# Reading a minibinder's interface with a nucleotidyl transferase domain

The surface covered here belongs to a nucleotidyl transferase domain-containing protein from the OM43 clade. It comprises a helix near the target's C-terminus, a neighboring loop and a short stretch near the N-terminus. A 63-residue minibinder lays two helices across it. Nothing here is tested at the bench: structures and changes in binding all come from computation.

Target sequence: MKAMILSAGMGSRMGYLTKNTPKPLLKIGNQTLLEIQLNKLMQAGISQFLINVSYLGDKIIEFVSNKYKNSSNLKIQFSKEDHPLETAGGIVNALEFFDDNPFLVTNADIFTNFDYSLLVKQKLFDDVSAYLILVPNPEFKTVGDYGLEGNKLSFTKDFTYSGIGIYKKEMFQGFKKGEKIKLKSILDDYILNKKIDGSLYHGYWSDIGTAERLEFENKKNDYK

Starting binder: MDEEEKQEYKWQLKLLKKAVEKGFESLTEKQQIMLSAFLRPNADKYGADDPEYIELLKKYKKQ

In silico complex, binder last:
């Protein structure tokens, strides 16, 4: 299974922390957000990665290339975006990297105990286009992204999309490269037609979207 | 992005209001850390110029 790590976000809500450092290279303890995700995905048996980059993207490329230069079985490719294309735009822009097997997509800026090996083993039925991991809404969110009716995604907004899922390449075919495309604009028709499966993850998950959330993770690690 | 930022801002205002009305110690440990980080001066944060925030911050600092 090939994986894509979404690293093209501006990180503008991080304030000065992202003035000279791209958000995926911000740290929890001694590890960058990006290397935490890469190491977890490698532990799950993934060896072929695409990392999309935009804001300060050359710093991401340099860090990853230096960190993993001696890993002979590991293949990491980069997709440079002149401006952030959103999630679906980034996937479309790099679509040739993927084959006819489902591929994993995750955000670089999440911190979670989720076991990615569960997705690597996940099979999709012929009439299922994606399998998405939802989480309970963080305390600061009153409205989520999607819901679940059994194992099917629904338009109720009871839960938050974790940013972790597996997708079929066919969902992204027929779109123009270089365009800004939101994942929601593609997913909505598939959800309506009951083609998106999912599950609720009750373990630890946080998207590191703000300086406050990053500080919480670092202070939590300092006491433990 | 903009909707999540507004939701988090409204949540932080609720924490600040609770701290003004019931004291900072009425918040959970996570809420105390999140609110303390939010209250640091940052001209770029969403809502920094909101009159409701400015008034609550003044009341909070008087205690």
């Amino acid at each position: 299974m090939k994986a894509m790590i979404l690293s093209a976000g501006m990180g503008s809500r991080m304030g000065y922390l992202t003035k000279n450092t791209p958000k995926p290279l911000l740290k929890i303890g001694n590890q960058t957000l990006l290397e935490i995700q890469l190491n977890k995905l490698m532990q799950a048996g993934i060896s072929q990665f695409l990392i999309n980059v935009s804001y300060l993207g050359d710093k991401i490329i340099e860090f990853v290339s230096n960190k993993y230069k001696n890993s002979s079985n590991l293949k990491i490719q980069f997709s440079k975006e002149d401006h952030p294309l959103e999630t679906a735009g980034g996937i479309v822009n790099a679509l040739e990297f993927f084959d006819d097997n489902p591929f994993l997509v995750t955000n670089a800026d999440i911190f979670t105990n989720f076991d990615y090996s569960l997705l690597v083993k996940q099979k999709l039925f012929d009439d299922v286009s994606a399998y998405l991991i939802l989480v309970p809404n963080p305390e600061f969110k009153t409205v989520g992204d999607y819901g679940l009716e059994g194992n099917k995604l629904s338009f109720t907004k009871d839960f938050t999309y974790s940013g972790i899922g597996i997708y079929k390449k066919e969902m992204f075919q027929g779109f123009k490269k270089g365009e800004k495309i939101k994942l929601k604009s593609i997913l909505d028709d598939y959800i309506l037609n009951k083609k998106i499966d999912g599950s609720l993850y009750h373990g630890y998950w946080s998207d590191i979207g703000t300086a406050e959330r990053l500080e919480f993770e670092n202070k939590k690690n300092d006491y433990k | 992005m903009d909707e999540e930022e507004k939701q988090e801002y409204k949540w932080q205002l609720k924490l600040l209001k609770k701290a003004v009305e019931k004291g900072f110690e009425s918040l959970t440990e996570k809420q105390q850390i999140m609110l303390s980080a939010f209250l640091r001066p940052n001209a770029d944060k969403y809502g920094a110029d909101d009159p409701e925030y400015i008034e609550l911050l003044k009341k909070y600092k008087k205690q």

Every mutation is in the binder, and each mutant is compared with the baseline, the best design so far.

## Helix 1 and the binder's loop

Problem: Binder Gln12, in helix 1, only grazes target Glu212. What does Q12F do?

Solution: Computed binding goes up, and Q12F joins the baseline. The ring packs against Glu212, probably covering the nonpolar stem of that side chain better than glutamine does.

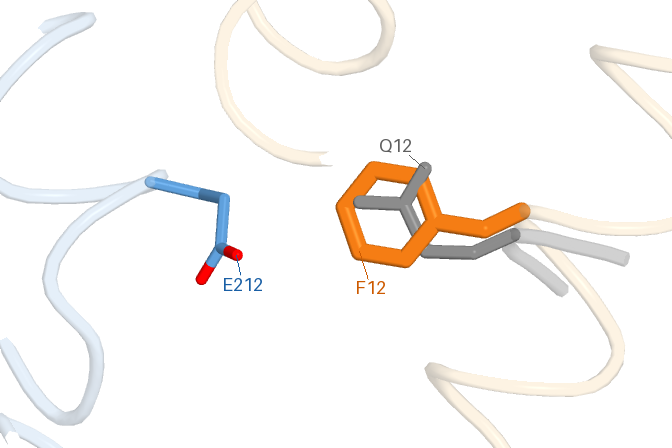
Q12F beside target Glu212, with the old side chain gray, the new one orange and target residues blue. Throughout, dashed lines are the polar contacts of just the one model drawn; the description keeps to bonds found in a majority of the models.

Problem: Binder Glu4 forms salt bridges with target Arg13, Lys141 and Arg213, packs against Phe140 and lies near Asp207. How does E4S fare?

Solution: Computed binding goes down. Serine merely brushes Arg13, and binder Met34 loses its packing on target Glu212 and Arg213. A short, neutral side chain seems a poor match for this basic patch.

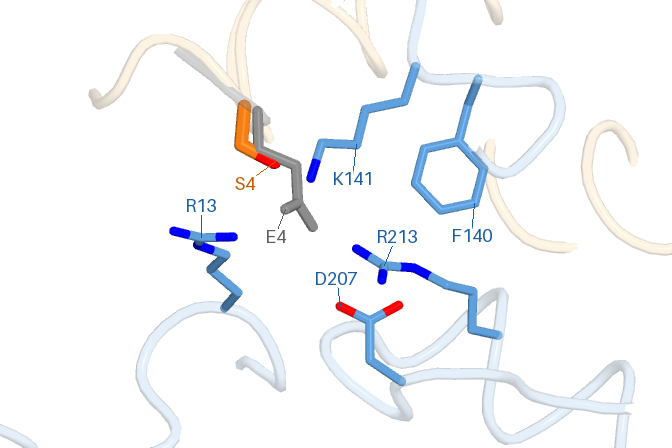
E4S with target Arg13, Phe140, Lys141, Asp207 and Arg213.

Problem: Binder Glu25 sits in a loop, with no lasting target contact. Does E25K matter?

Solution: Computed binding holds about level, so the baseline stays. Lysine also stays clear of the target, which likely explains the indifference, although binder Asp2 gains a salt bridge to target Arg13.

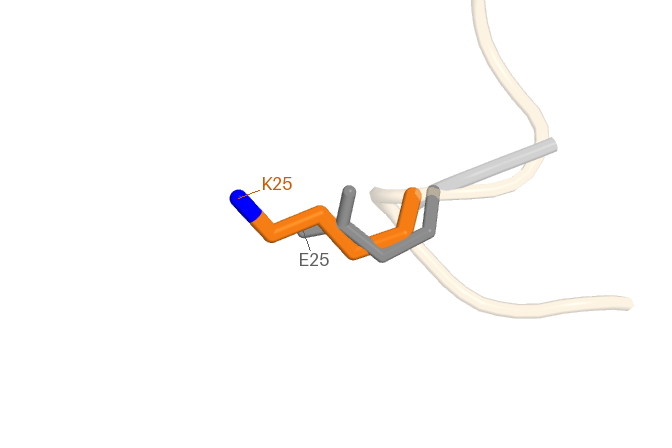
E25K, with no target residue near enough to draw.

Problem: Binder Glu8, in helix 1, rests on target Phe140 and pairs with Arg213. What follows from E8K?

Solution: Computed binding drops sharply, and the binder can no longer be placed reliably. Lysine presumably replaces attraction to the arginine with repulsion.

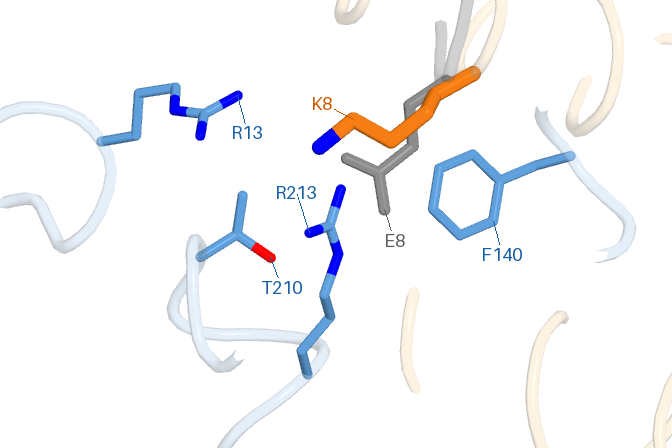
E8K with target Arg13, Phe140, Thr210 and Arg213.

## Helix 2 and the acids of helix 1

Problem: In helix 2, binder Lys30 leans on target Phe216, while binder Phe38 hardly reaches target Glu212. What about K30Y/F38W?

Solution: Computed binding rises, and both mutations are kept. Tyr30 packs against Glu139 as well as Phe216, and Trp38 settles onto Glu212. Binder Glu8 gains a salt bridge to target Arg13, while binder Glu4 and Gln7 lose some contacts with the target loop. Broader packing may explain the gain, but neither mutation can be credited alone.

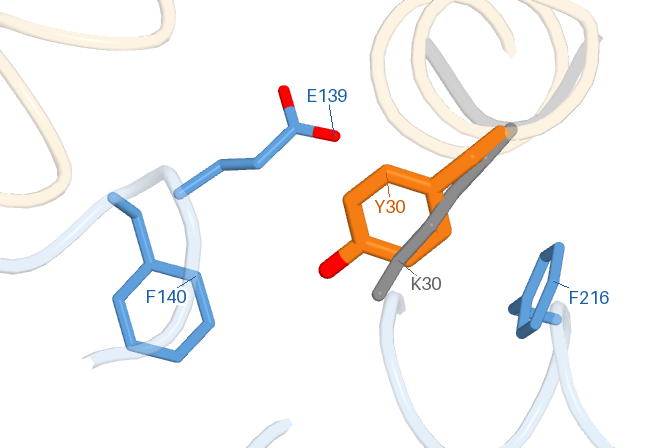
K30Y with target Glu139, Phe140 and Phe216.

Problem: Binder Tyr30 now spans target Glu139 and Phe216. What is the effect of Y30V?

Solution: A large fall in computed binding results, with no dependable pose. Valine is probably too short to span those residues.

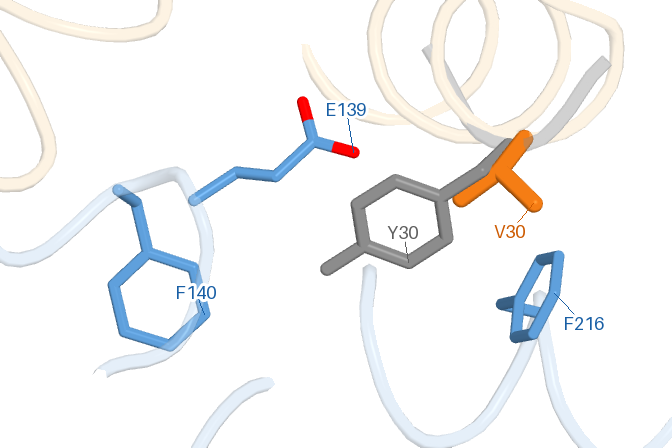
Y30V overlaid on the baseline's pose, with target Glu139, Phe140 and Phe216.

Problem: Binder Glu5, in helix 1, packs against target Arg13. How does E5A compare?

Solution: Computed binding is essentially unchanged, and Glu5 stays. Alanine scarcely touches Arg13, suggesting that this packing contributes little.

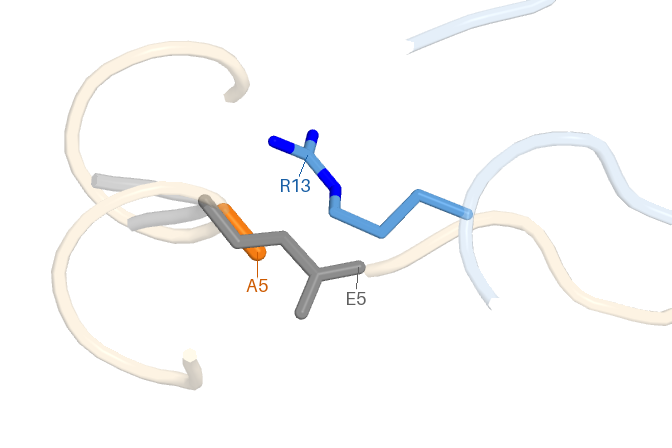
E5A beside target Arg13.

Problem: Binder Glu8 bridges target Arg13 and Arg213, packs on Phe140 and sits near Glu212. What happens with E8D?

Solution: Down goes computed binding. Aspartate keeps the salt bridges but loses Phe140. Binder Glu4 also loses its bridge to target Arg213, and binder Gln7 a hydrogen bond to target Thr142. Length appears to matter along with charge.

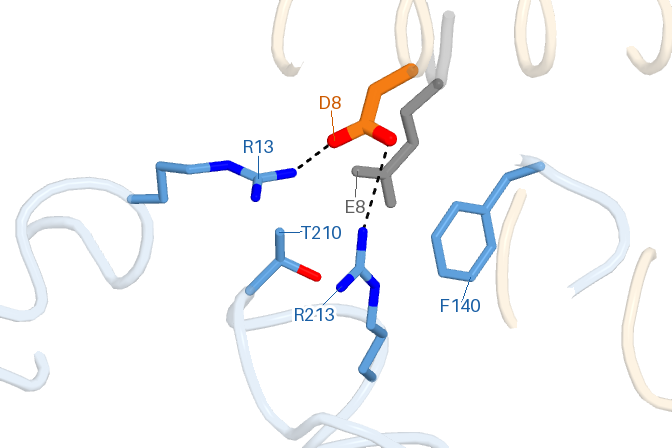
E8D with target Arg13, Phe140, Thr210 and Arg213.

Problem: Binder Tyr30 lies against target Glu139 and Phe216. What does Y30R bring?

Solution: It lowers computed binding. Arginine keeps only Phe216, and binder Glu8 loses its bridge to target Arg13, though binder Glu4 and Gln7 regain contacts with the target loop. A flexible chain may fill this site less well than tyrosine.

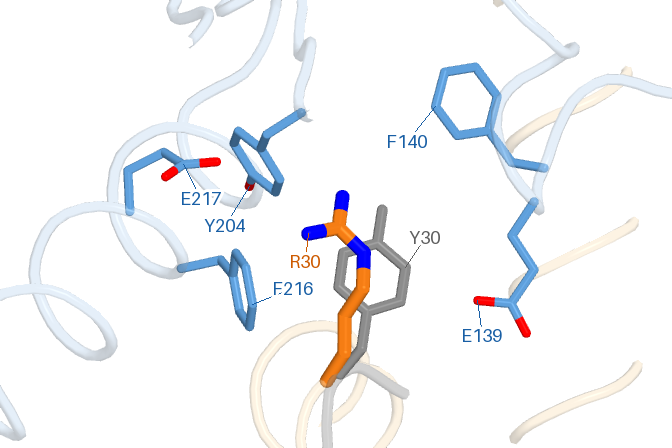
Y30R with target Glu139, Phe140, Tyr204, Phe216 and Glu217.

Problem: Binder Glu8 meets target Arg13, Arg213 and Phe140 from within helix 1. How does E8P fare?

Solution: Computed binding goes down steeply, and the pose becomes uncertain. Proline removes the charge and may also distort the helix.

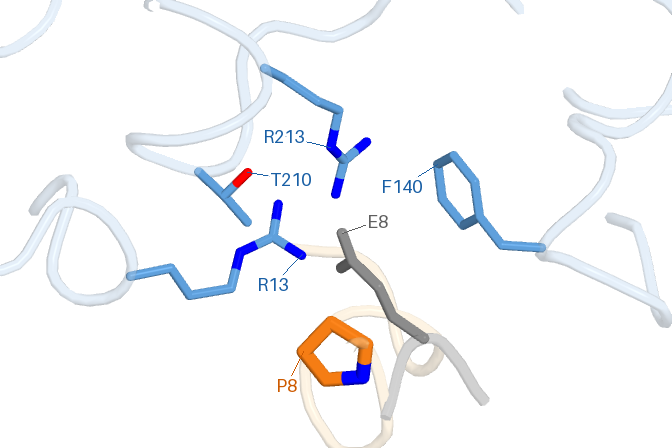
E8P with target Arg13, Phe140, Thr210 and Arg213.

## The target loop and its flanks

Problem: Binder Gln7 hydrogen-bonds to target Thr142 and to the backbone of Thr142 and Val143, while binder Glu8 pairs with target Arg13 and Arg213. What does Q7R/E8K do?

Solution: Computed binding falls a long way, and no reliable pose emerges. E8K alone was similarly damaging on an earlier baseline, so this says little about Q7R.

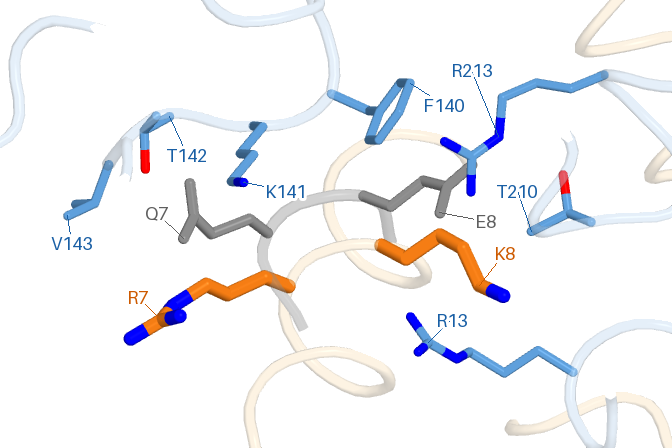
Q7R/E8K with target Arg13, Phe140, Lys141, Thr142, Val143 and Arg213.

Problem: Binder Gln7 reaches the target loop through those hydrogen bonds to Thr142 and Val143. What about Q7M?

Solution: Computed binding barely moves, and the baseline keeps glutamine. Methionine packs against Lys141 and Thr142, which may make up for the lost hydrogen bonds.

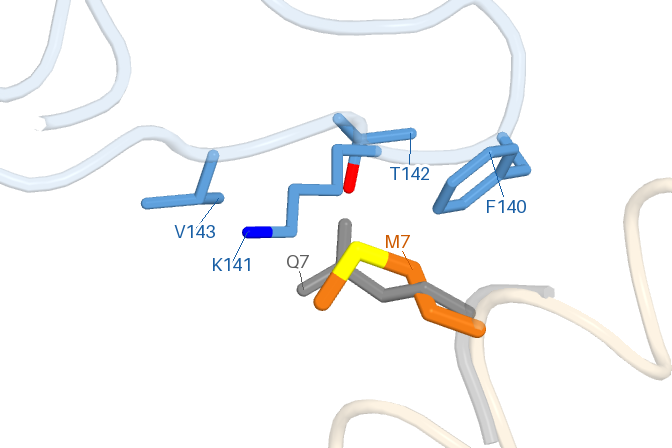
Q7M with target Phe140, Lys141, Thr142 and Val143.

Problem: Binder Tyr30 packs on target Glu139 and Phe216. What comes of Y30F, which removes just the hydroxyl?

Solution: The loss in computed binding is large, and the binder's placement becomes unreliable. The hydroxyl seems important, but it has no identified hydrogen bond to the target, so the contacts do not explain why.

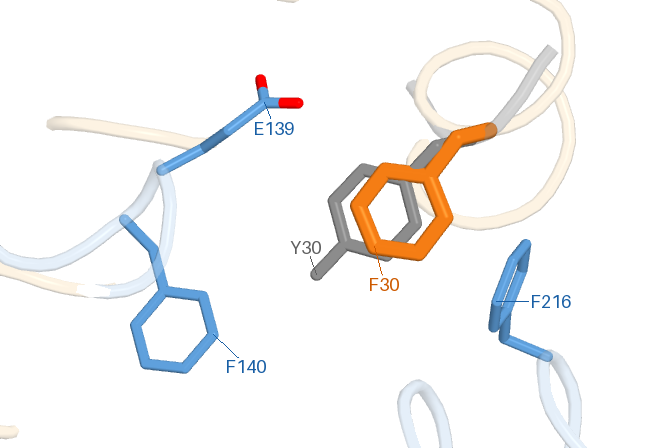
Y30F overlaid on the baseline's pose, with target Glu139, Phe140 and Phe216.

Problem: Binder Glu4 pairs with target Arg213 near Asp207, and binder Arg40, in helix 2, pairs with target Glu215 near Lys219. How does E4R/R40F compare?

Solution: Computed binding goes far down. Arg4 lies against the like-charged target Arg13, and Phe40 makes no lasting contact. Both positions lose their salt bridges, and either could be responsible.

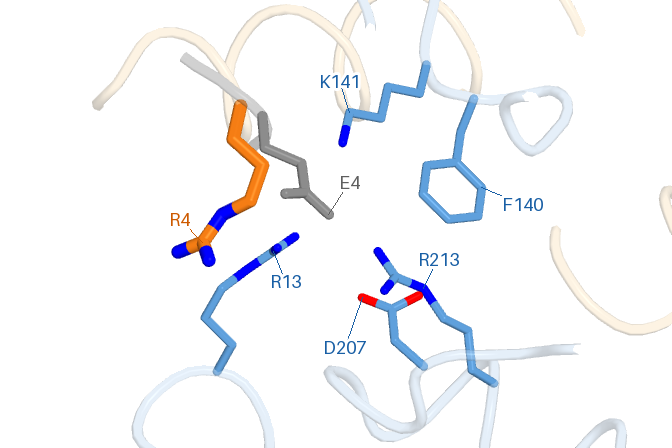
E4R with target Arg13, Phe140, Lys141, Asp207 and Arg213.

Problem: Binder Tyr30 touches both the acidic Glu139 and the aromatic Phe216 of the target. What follows from Y30E?

Solution: Computed binding sinks markedly. Glutamate keeps Phe216 but loses Glu139, plausibly because the acids repel. Binder Glu4 picks up packing on target Phe140, evidently without making up the loss.

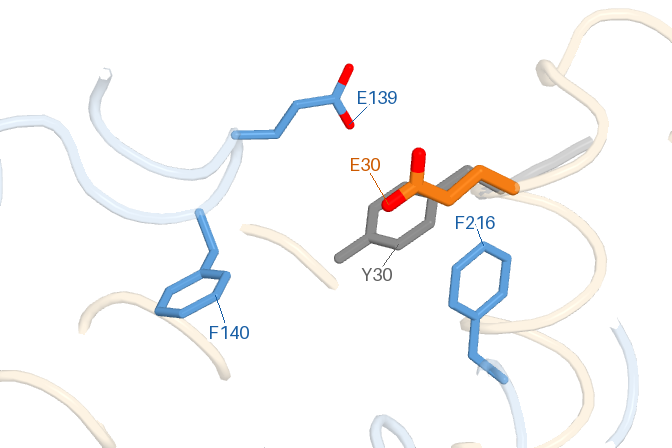
Y30E with target Glu139, Phe140 and Phe216.

## The rim of helix 2

Problem: Binder Pro41, in helix 2, has no persistent contact with the target. Does P41Y make a difference?

Solution: Computed binding goes up, and P41Y enters the baseline. Tyrosine packs on target Ala211 and binder Asn42 gains a hydrogen bond to target Glu212, although binder Glu4 loses its bridge to target Arg213. The ring likely extends the interface, and removing proline may also ease the helix.

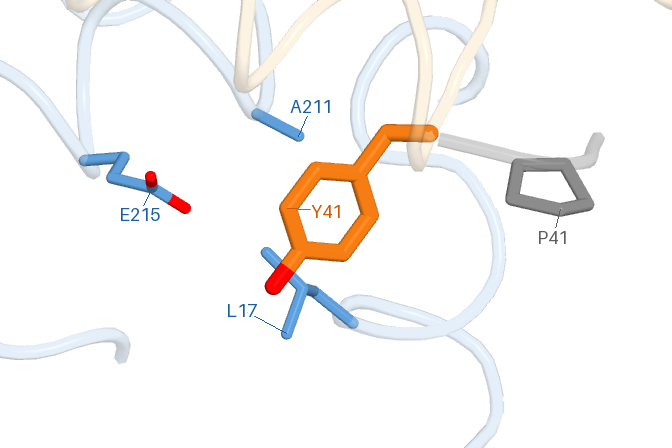
P41Y with target Leu17, Ala211 and Glu215, the earlier binder overlaid on the mutant's pose.

Problem: With Tyr41 in place, binder Tyr30 still packs on target Glu139 and Phe216. What does Y30R do in this setting?

Solution: Computed binding declines, and Tyr30 stays. Arginine now forms a salt bridge with Glu139 while packing on Phe216, and binder Ile33 gains contact with target Glu215. Even a charge pair apparently cannot replace tyrosine's fit.

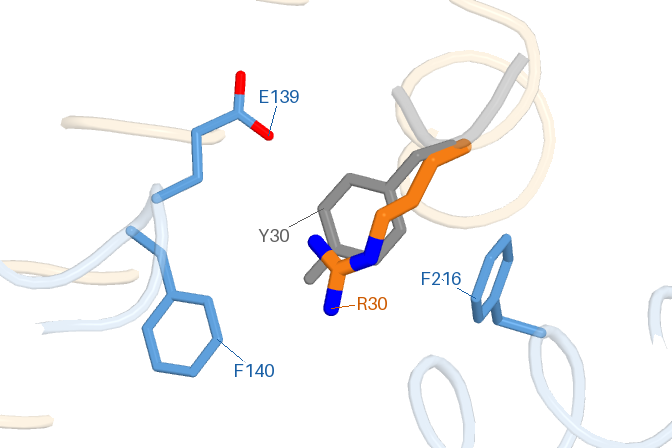
Y30R with target Glu139, Phe140 and Phe216.

## The whole interface

The best design carries Q12F/K30Y/F38W/P41Y. Its computed binding is far above the starting binder's, and its interface is predicted with confidence.

Final binder: MDEEEKQEYKWFLKLLKKAVEKGFESLTEYQQIMLSAWLRYNADKYGADDPEYIELLKKYKKQ

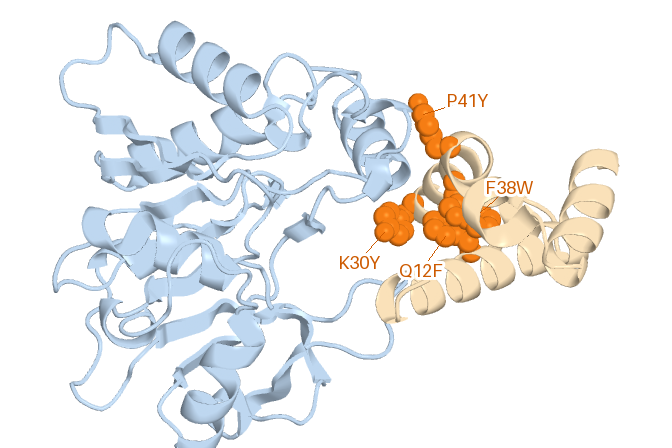
The final complex, with the target pale blue, the binder pale orange and side chains that differ from the start as orange spheres.

On helix 1, the predictions favor acids facing the target's basic patch. Binder position 8 needs glutamate, which pairs with target Arg13 and Arg213 and is long enough to pack on Phe140. Position 4 also prefers glutamate, which ends up paired with target Lys141. Position 7 accepts glutamine or methionine, while positions 5 and 25 tolerate the changes tried.

Along the target's helix, the predictions favor aromatic side chains: binder Phe12 on Glu212, Tyr41 on Ala211, and Tyr30 between Phe216 and the loop's Glu139. Binder Trp38 also covers target Glu212, though its own contribution is never isolated, nor is that of binder Arg40's bridge to target Glu215. Binder Trp11, Gln31, Ile33, Met34 and Ala37 fill out the interface but are untested.

The predictions argue against lysine, proline or aspartate at binder position 8, serine at position 4, and valine, glutamate, arginine or even phenylalanine in place of Tyr30.